Target: ATP-dependent Clp protease adapter protein ClpS, from bacteria.

Target sequence: MIVAESTPRQKQSPQTAAQTQPAEAWRVVVLNDPVNRMSYVVMVLRRVFGFDEPRARQHMLQVHEQGRSIVWTGTREQAEAHLFSLHQWHLTAIIQADETS

Starting binder sequence: ELSKEDELEKLLDEFEKLIKKFKKFFKKLLKAAKKGKGKGSNNKGSDDNVKSLAKLLAKLKKKFQELWERIKKFFEDD

Here is the predicted structure of the unmutated complex.
Amino acid sequence: MIVAESTPRQKQSPQTAAQTQPAEAWRVVVLNDPVNRMSYVVMVLRRVFGFDEPRARQHMLQVHEQGRSIVWTGTREQAEAHLFSLHQWHLTAIIQADETS
Amino acid sequence: ELSKEDELEKLLDEFEKLIKKFKKFFKKLLKAAKKGKGKGSNNKGSDDNVKSLAKLLAKLKKKFQELWERIKKFFEDD
């Protein structure tokens, strides 16, 4: 039963000797919402994240076609601030820790 | 004579300002809770203080709804 040492995937729990990769990569994810118009989603993404129109449209199309789009990655604190703004603009969004490589 | 685009930009700016006001308001509230209510001058009129806060929240919420409805109209015509 000593497999756990050669396969270090079981240890999300704080096994300190892990590489000090900052677990500060948090994703802001916009989800599909049948209420919001496509042009509105594009406008919000441009205002909140500073995207140009083609990039904002790409994210909007991902939301409509795949149900979600990752629009930002960074610190948890900033991801939470983005989430708050998106919610005030009436978009459906979540944040997620980036645990996978 | 504002164009439709200028009117929308103004609404979006006002909406962003309102979001910032909400963030500041909640930050102040959280700080006041942590300090254990350092006796501000309005604590003696506690009913008036609560009513003033409720009026402010209702005003902000109503303004939020008003701006949202106007912003929605610019996007309903596509």
């Amino acid at each position: 039963m000593i497999v756990a040492e050669s396969t270090p995937r079981q240890k999300q729990s704080p096994q300190t000797a892990a590489q000090t990769q900052p677990a500060e990569a948090w994703r802001v994810v916009v989800l599909n919402d049948p209420v919001n118009r496509m042009s509105y989603v594009v406008m919000v993404l441009r205002r909140v994240f500073g995207f140009d129109e083609p990039r904002a449209r790409q994210h909007m199309l991902q939301v409509h076609e795949q149900g979600r789009s990752i629009v930002w990655t960074g610190t948890r604190e900033q991801a939470e601030a983005h989430l708050f703004s998106l919610h005030q603009w009436h978009l459906t969004a979540i944040i997620q820790a980036d645990e996978t490589s | 004579e504002l164009s439709k685009e200028d009117e929308l930009e103004k609404l979006l700016d006002e909406f962003e300002k309102l979001i910032k006001k909400f963030k500041k308001f909640f930050k102040k509230l959280l700080k006041a809770a942590k300090k254990g209510k350092g006796k501000g001058s309005n604590n003696k009129g506690s009913d008036d203080n609560v009513k003033s806060l409720a009026k402010l929240l209702a005003k902000l919420k109503k303004k939020f709804q008003e701006l949202w409805e106007r912003i929605k109209k610019f996007f309903e015509d596509d």

All structures and binding effects described here were computed, and none was measured.

## Variant 1

The edit Phe75Leu replaced a ring on the binder's second helix that lay against the target's Tyr40 and Met43. Predicted affinity fell. No reliable binding pose emerged, possibly because the smaller leucine covered too little of this hydrophobic patch.

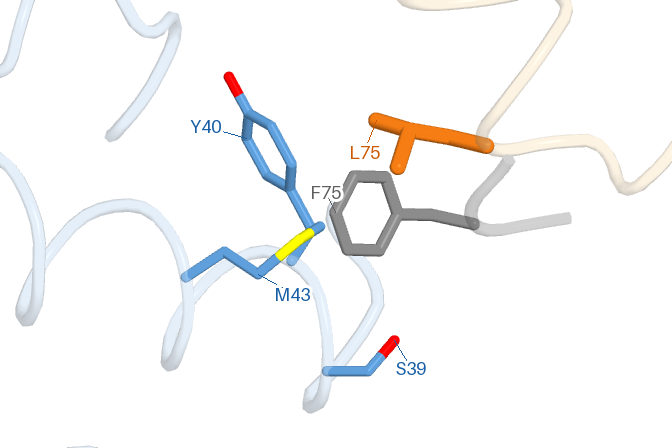
Phe75Leu near Ser39, Tyr40 and Met43, with the old side chain gray, the new one orange and target residues blue. Throughout, dashed lines are the polar contacts of just the one model drawn; the text goes by what most predictions agree on, which may be fewer bonds.

## Variant 2

Phe15Ile altered the binder's first helix, where the phenylalanine rested on the target's Gln88 and Trp89. The result was a predicted loss, and the binder's placement became uncertain. A short, branched side chain probably could not reproduce the ring's broad contact.

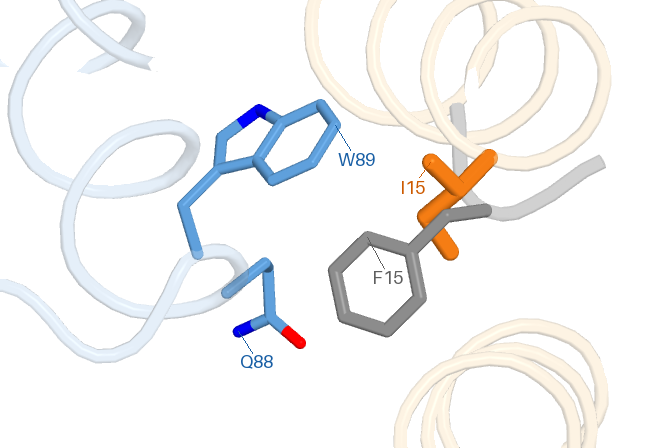
Phe15Ile beside the target's Gln88 and Trp89.

## Variant 3

Phe75Thr put a small polar residue in place of the ring touching the target's Tyr40 and Met43. Predicted affinity dropped. The complex could not be modelled with confidence; as with leucine, lost hydrophobic coverage was a plausible cause.

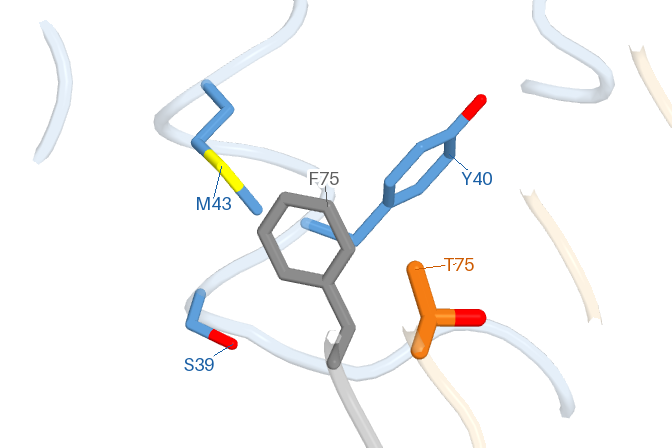
Phe75Thr with the target's Ser39, Tyr40 and Met43.

## Variant 4

Leu12Asn changed a first-helix leucine nestled among the target's Met43, Arg47 and Trp89. A large predicted loss followed, with no dependable pose. Asparagine is close to leucine in size, so the likely problem was a polar amide in a largely greasy site.

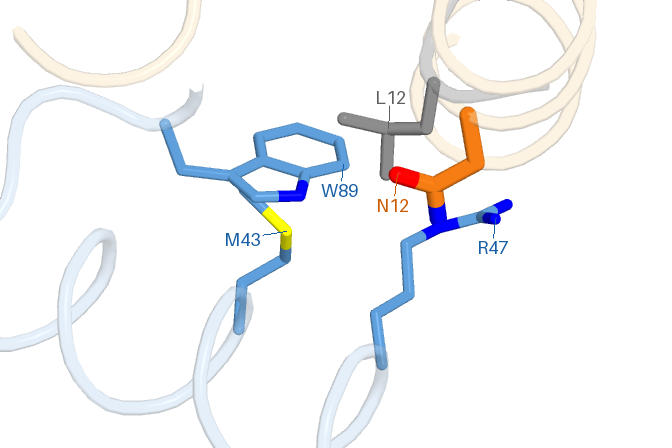
Leu12Asn, overlaid on the parent's pose, near the target's Met43, Arg47 and Trp89.

## Variant 5

Asp13Phe + Glu16Lys replaced two first-helix acids that formed salt bridges with the target's Arg47; Glu16 also touched the target's Trp89. Predicted affinity declined, and the binding arrangement was unresolved. Removing both negative charges and adding a positive one near the arginine was probably unfavorable, though neither edit was tested alone.

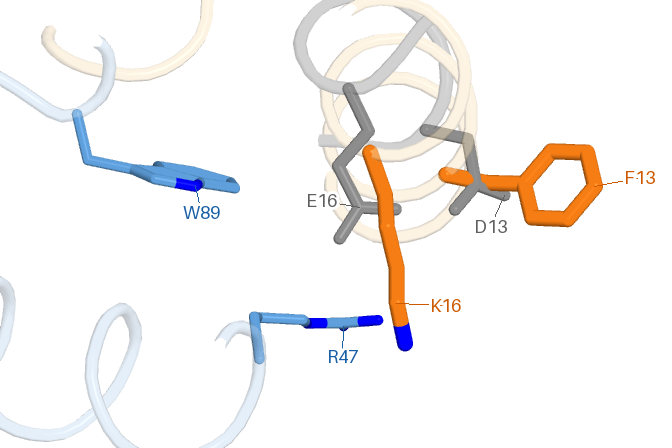
Asp13Phe + Glu16Lys by the target's Arg47 and Trp89.

## Variant 6

Glu16Ile + Phe64Trp removed the acid contacting the target's Arg47 and Trp89 and enlarged a second-helix ring lying on the target's Gln88. Predicted affinity fell sharply. With no trustworthy pose to inspect, the missing salt bridge and crowding by tryptophan both remained possible explanations.

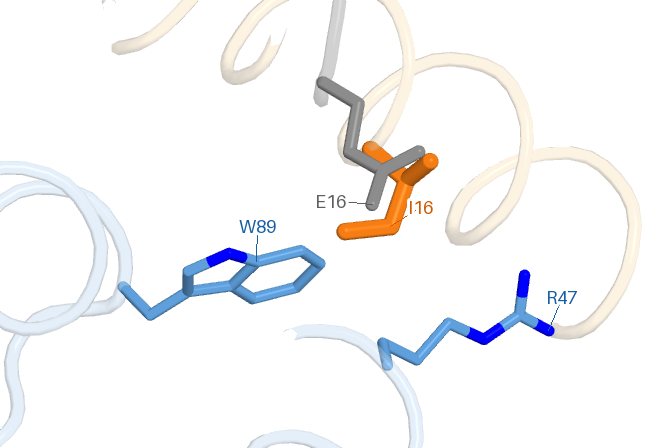
Glu16Ile next to the target's Arg47 and Trp89.

## Variant 7

Phe15Trp + Phe75Tyr exchanged two binder rings, the first against the target's Gln88 and Trp89, the second against its Tyr40 and Met43. Predicted affinity was essentially unchanged, and the parent sequence stayed. Both new rings kept those contacts, with Trp15 also reaching the target's His90 and Tyr75 its Ser39, while the binder's Phe64 left Gln88. Large aromatics seemed tolerated in this combination.

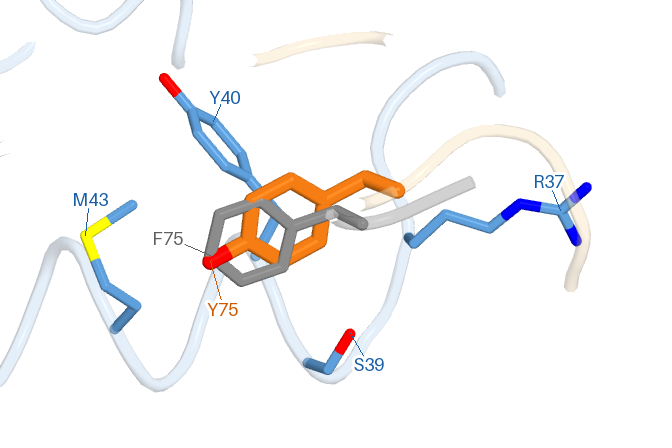
Phe75Tyr among the target's Arg37, Ser39, Tyr40 and Met43.

## Variant 8

Phe15Tyr + Phe75Thr added a hydroxyl to the ring on the target's Gln88 and Trp89 and removed the ring on its Tyr40 and Met43. The pair gave a predicted loss and an uncertain pose. Phe75Thr had done the same alone, so little could be inferred about the tyrosine.

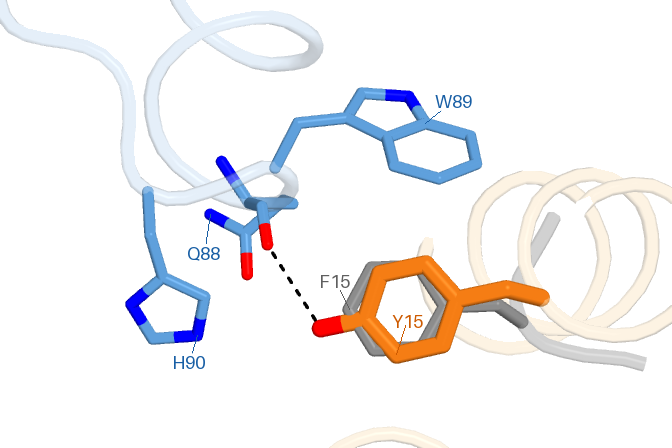
Phe15Tyr near the target's Gln88, Trp89 and His90.

## Variant 9

Trp68Leu shrank a second-helix residue that touched the target's Tyr40 and His90. It brought a large predicted gain, and this variant became the parent sequence. Leu68 kept both contacts and added the target's Trp89, while the binder's Lys72 now lay against Tyr40 and hydrogen-bonded to the target's Asn36. Removing the bulky indole may have let the helix seat more snugly.

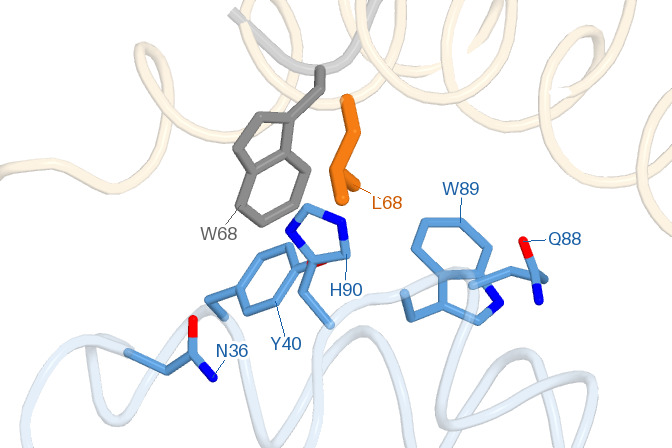
Trp68Leu amid the target's Asn36, Tyr40, Gln88, Trp89 and His90.

## Variant 10

Phe15Trp + Lys72Ala enlarged the ring on the target's Gln88 and Trp89 and trimmed the lysine contacting its Asn36 and Tyr40. Predicted affinity dropped steeply, and no convincing pose was found. Because Trp15 had been tolerated earlier, losing the lysine's packing and hydrogen bond was the likelier cause, although that earlier sequence differed elsewhere.

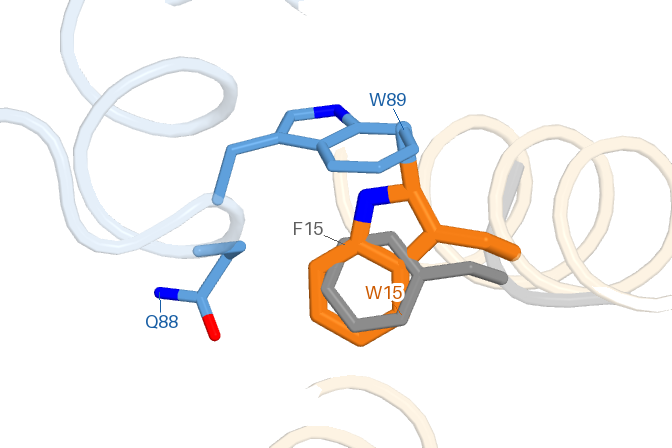
Phe15Trp beside the target's Gln88 and Trp89.

## Variant 11

Phe75Met + Glu76Trp changed neighboring binder residues. In the parent sequence, Phe75 covered the target's Ser39, Tyr40 and Met43, and Glu76, just past the helix, made a backbone hydrogen bond with the target's Arg37. The outcome was a predicted loss. Trp76 packed against the target's Asn36, Arg37 and Tyr40, but Met75 missed Ser39, and the hydrogen bonds from binder positions 72 and 76 disappeared. The added packing apparently did not compensate.

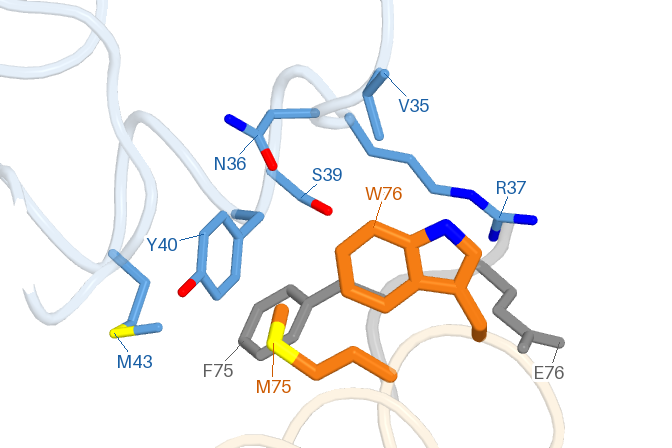
Phe75Met + Glu76Trp near the target's Asn36, Arg37, Ser39, Tyr40 and Met43.

## Variant 12

Phe22Leu + Phe75Met removed a first-helix ring touching the target's Phe84 and the ring spanning its Ser39, Tyr40 and Met43. Predicted affinity fell a long way. Leu22 still met Phe84 and Met75 gave up only Ser39, so the contacts hardly explained the size of the drop. Two nonaromatic replacements may have packed less closely.

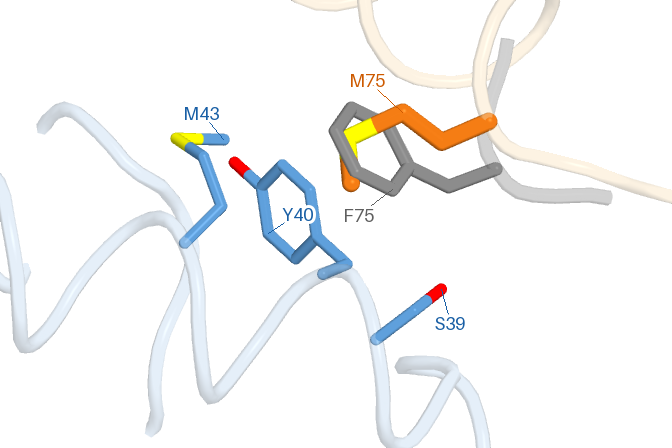
Phe75Met with the target's Ser39, Tyr40 and Met43.

## Variant 13

Leu12Tyr + Leu68Met replaced two binder leucines, one against the target's Met43, Arg47 and Trp89, the other against its Tyr40, Trp89 and His90. The predicted loss was large, and the binder could not be placed reliably. Both sites may have suited leucine's compact shape, but the separate effects were unknown.

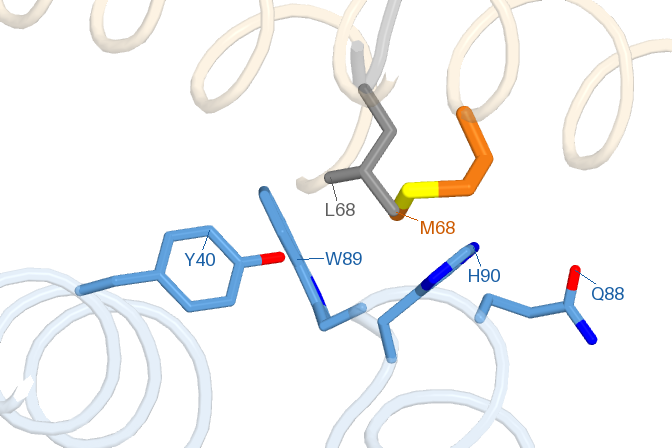
Leu68Met near the target's Tyr40, Gln88, Trp89 and His90.

## Variant 14

Asp13Glu + Lys23Tyr edited the first helix. Asp13 had formed a salt bridge with the target's Arg47, while Lys23 had touched its Ala81 and Phe84 and hydrogen-bonded to its Ser85. Predicted affinity rose, and both edits entered the parent sequence. Glu13 only grazed Arg47, and Tyr23 kept the packing without the hydrogen bond. An aromatic ring against Ala81 and Phe84 may have outweighed the lost polar contacts, though neither edit was isolated.

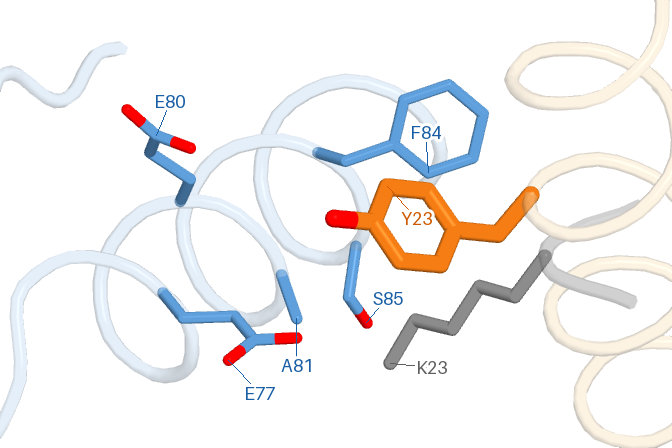
Lys23Tyr by the target's Glu80, Ala81, Phe84 and Ser85.

## Variant 15

Phe26Met + Phe64Met replaced one ring on each binder helix, touching the target's Phe84 and Gln88 respectively. This produced a predicted gain, and the pair was carried forward. The methionines kept the same partners, while the binder's Lys72 moved its hydrogen bond from the target's Asn36 to its His90. Flexible side chains perhaps eased the fit, but the contacts did not show which edit mattered.

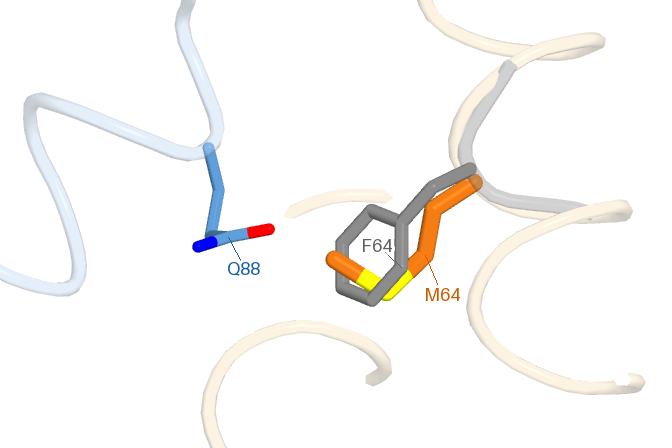
Phe64Met beside the target's Gln88.

## Variant 16

Lys28Gln + Asp78Gln changed a first-helix lysine with no persistent target contact and the binder's last residue, which touched the target's Ser39 and hydrogen-bonded to it, backbone included. Predicted affinity held about level, so the parent sequence was retained. Gln28 stayed clear of the target and Gln78 merely brushed Ser39, suggesting that those terminal hydrogen bonds contributed little.

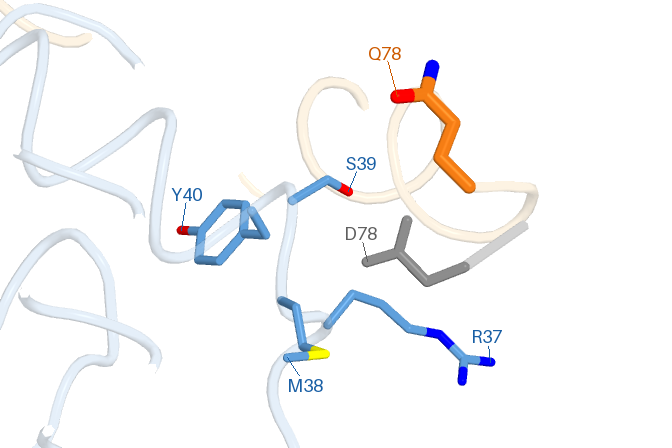
Asp78Gln near the target's Arg37, Met38, Ser39 and Tyr40.

## Variant 17

Asn49Glu added a charge at a second-helix position that had no lasting contact with the target. There was no appreciable predicted change, and the edit was not kept. Glu49 also stayed off the interface, which probably explained the result. Elsewhere, the binder's Lys27 gained a salt bridge with the target's Glu77, and the binder's Leu68 lost contact with the target's Tyr40.

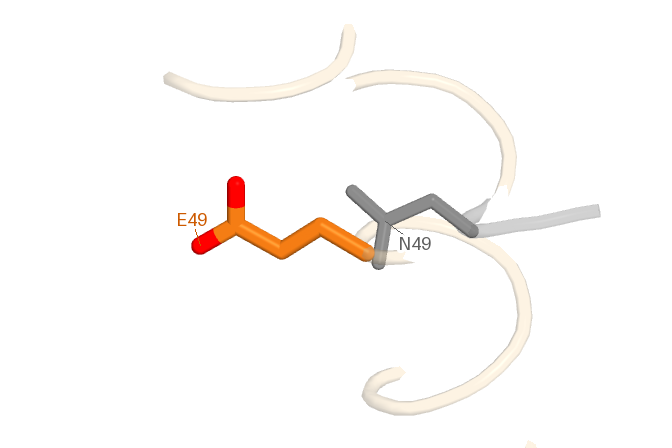
Asn49Glu, with no target residue close enough to draw.

## Variant 18

Phe15Met + Phe75Leu replaced the ring on the target's Gln88 and Trp89 and the ring on its Ser39, Tyr40 and Met43. Predicted affinity went down. Met15 preserved both contacts, whereas Leu75 reached only Tyr40. That reduced coverage fitted the earlier predicted loss from Phe75Leu alone, though the methionine may also have contributed.

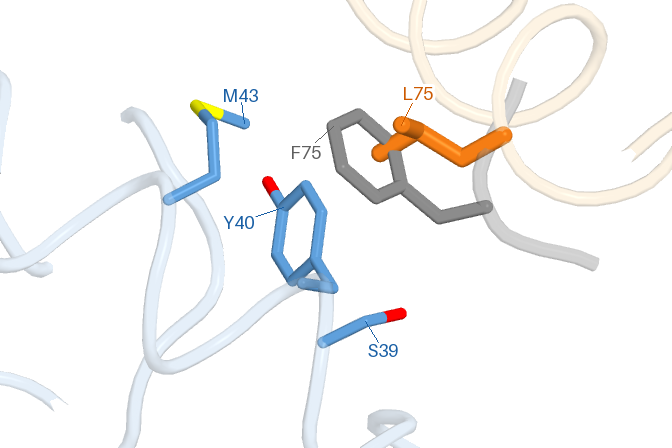
Phe75Leu against the target's Ser39, Tyr40 and Met43.

## The final design and what the predictions favored

The best design was variant 15, carrying Asp13Glu + Lys23Tyr + Phe26Met + Phe64Met + Trp68Leu. It showed a large predicted gain over the start and a confidently modelled interface.

Final binder sequence: ELSKEDELEKLLEEFEKLIKKFYKFMKKLLKAAKKGKGKGSNNKGSDDNVKSLAKLLAKLKKKMQELLERIKKFFEDD

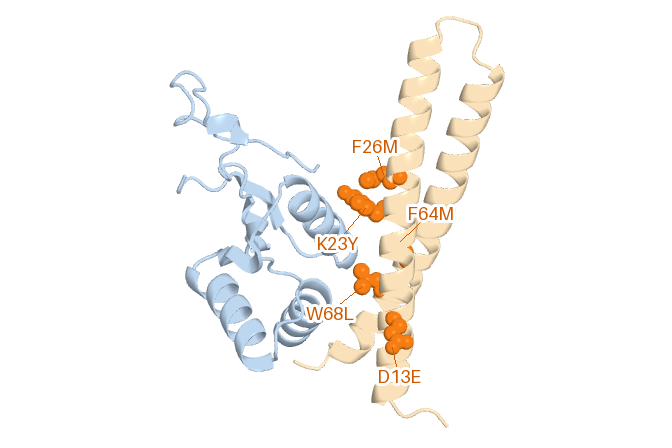
The final complex, with the target pale blue, the binder pale orange and side chains that differ from the start as orange spheres.

The predictions favored a hydrophobic binder face centered on the target's Trp89, which was contacted by the binder's Leu12, Phe15, Ile19, Leu68 and Ile71. Leucine suited positions 12 and 68, and replacing tryptophan at 68 gave the clearest predicted gain from one edit. Large aromatic rings were preferred at binder position 15, against the target's Gln88 and Trp89, and at 75, against its Ser39, Tyr40 and Met43.

Around the target's Phe84, the favored binder residues were Ile19, Phe22, Tyr23 and Met26, with Met64 on the target's Gln88, although the evidence for 22, 23, 26 and 64 came only from paired edits. The preferred design also kept Glu9 and Glu16 facing the target's Arg47, and Lys72 reaching its Tyr40 and His90. Binder positions 28, 49 and 78 appeared tolerant of the edits tried.

The predictions argued against asparagine at binder position 12, isoleucine at 15, tryptophan at 68 and nonaromatic residues at 75. Less directly, they discouraged removing the acid at 16, the ring at 22 or the long lysine side chain at 72.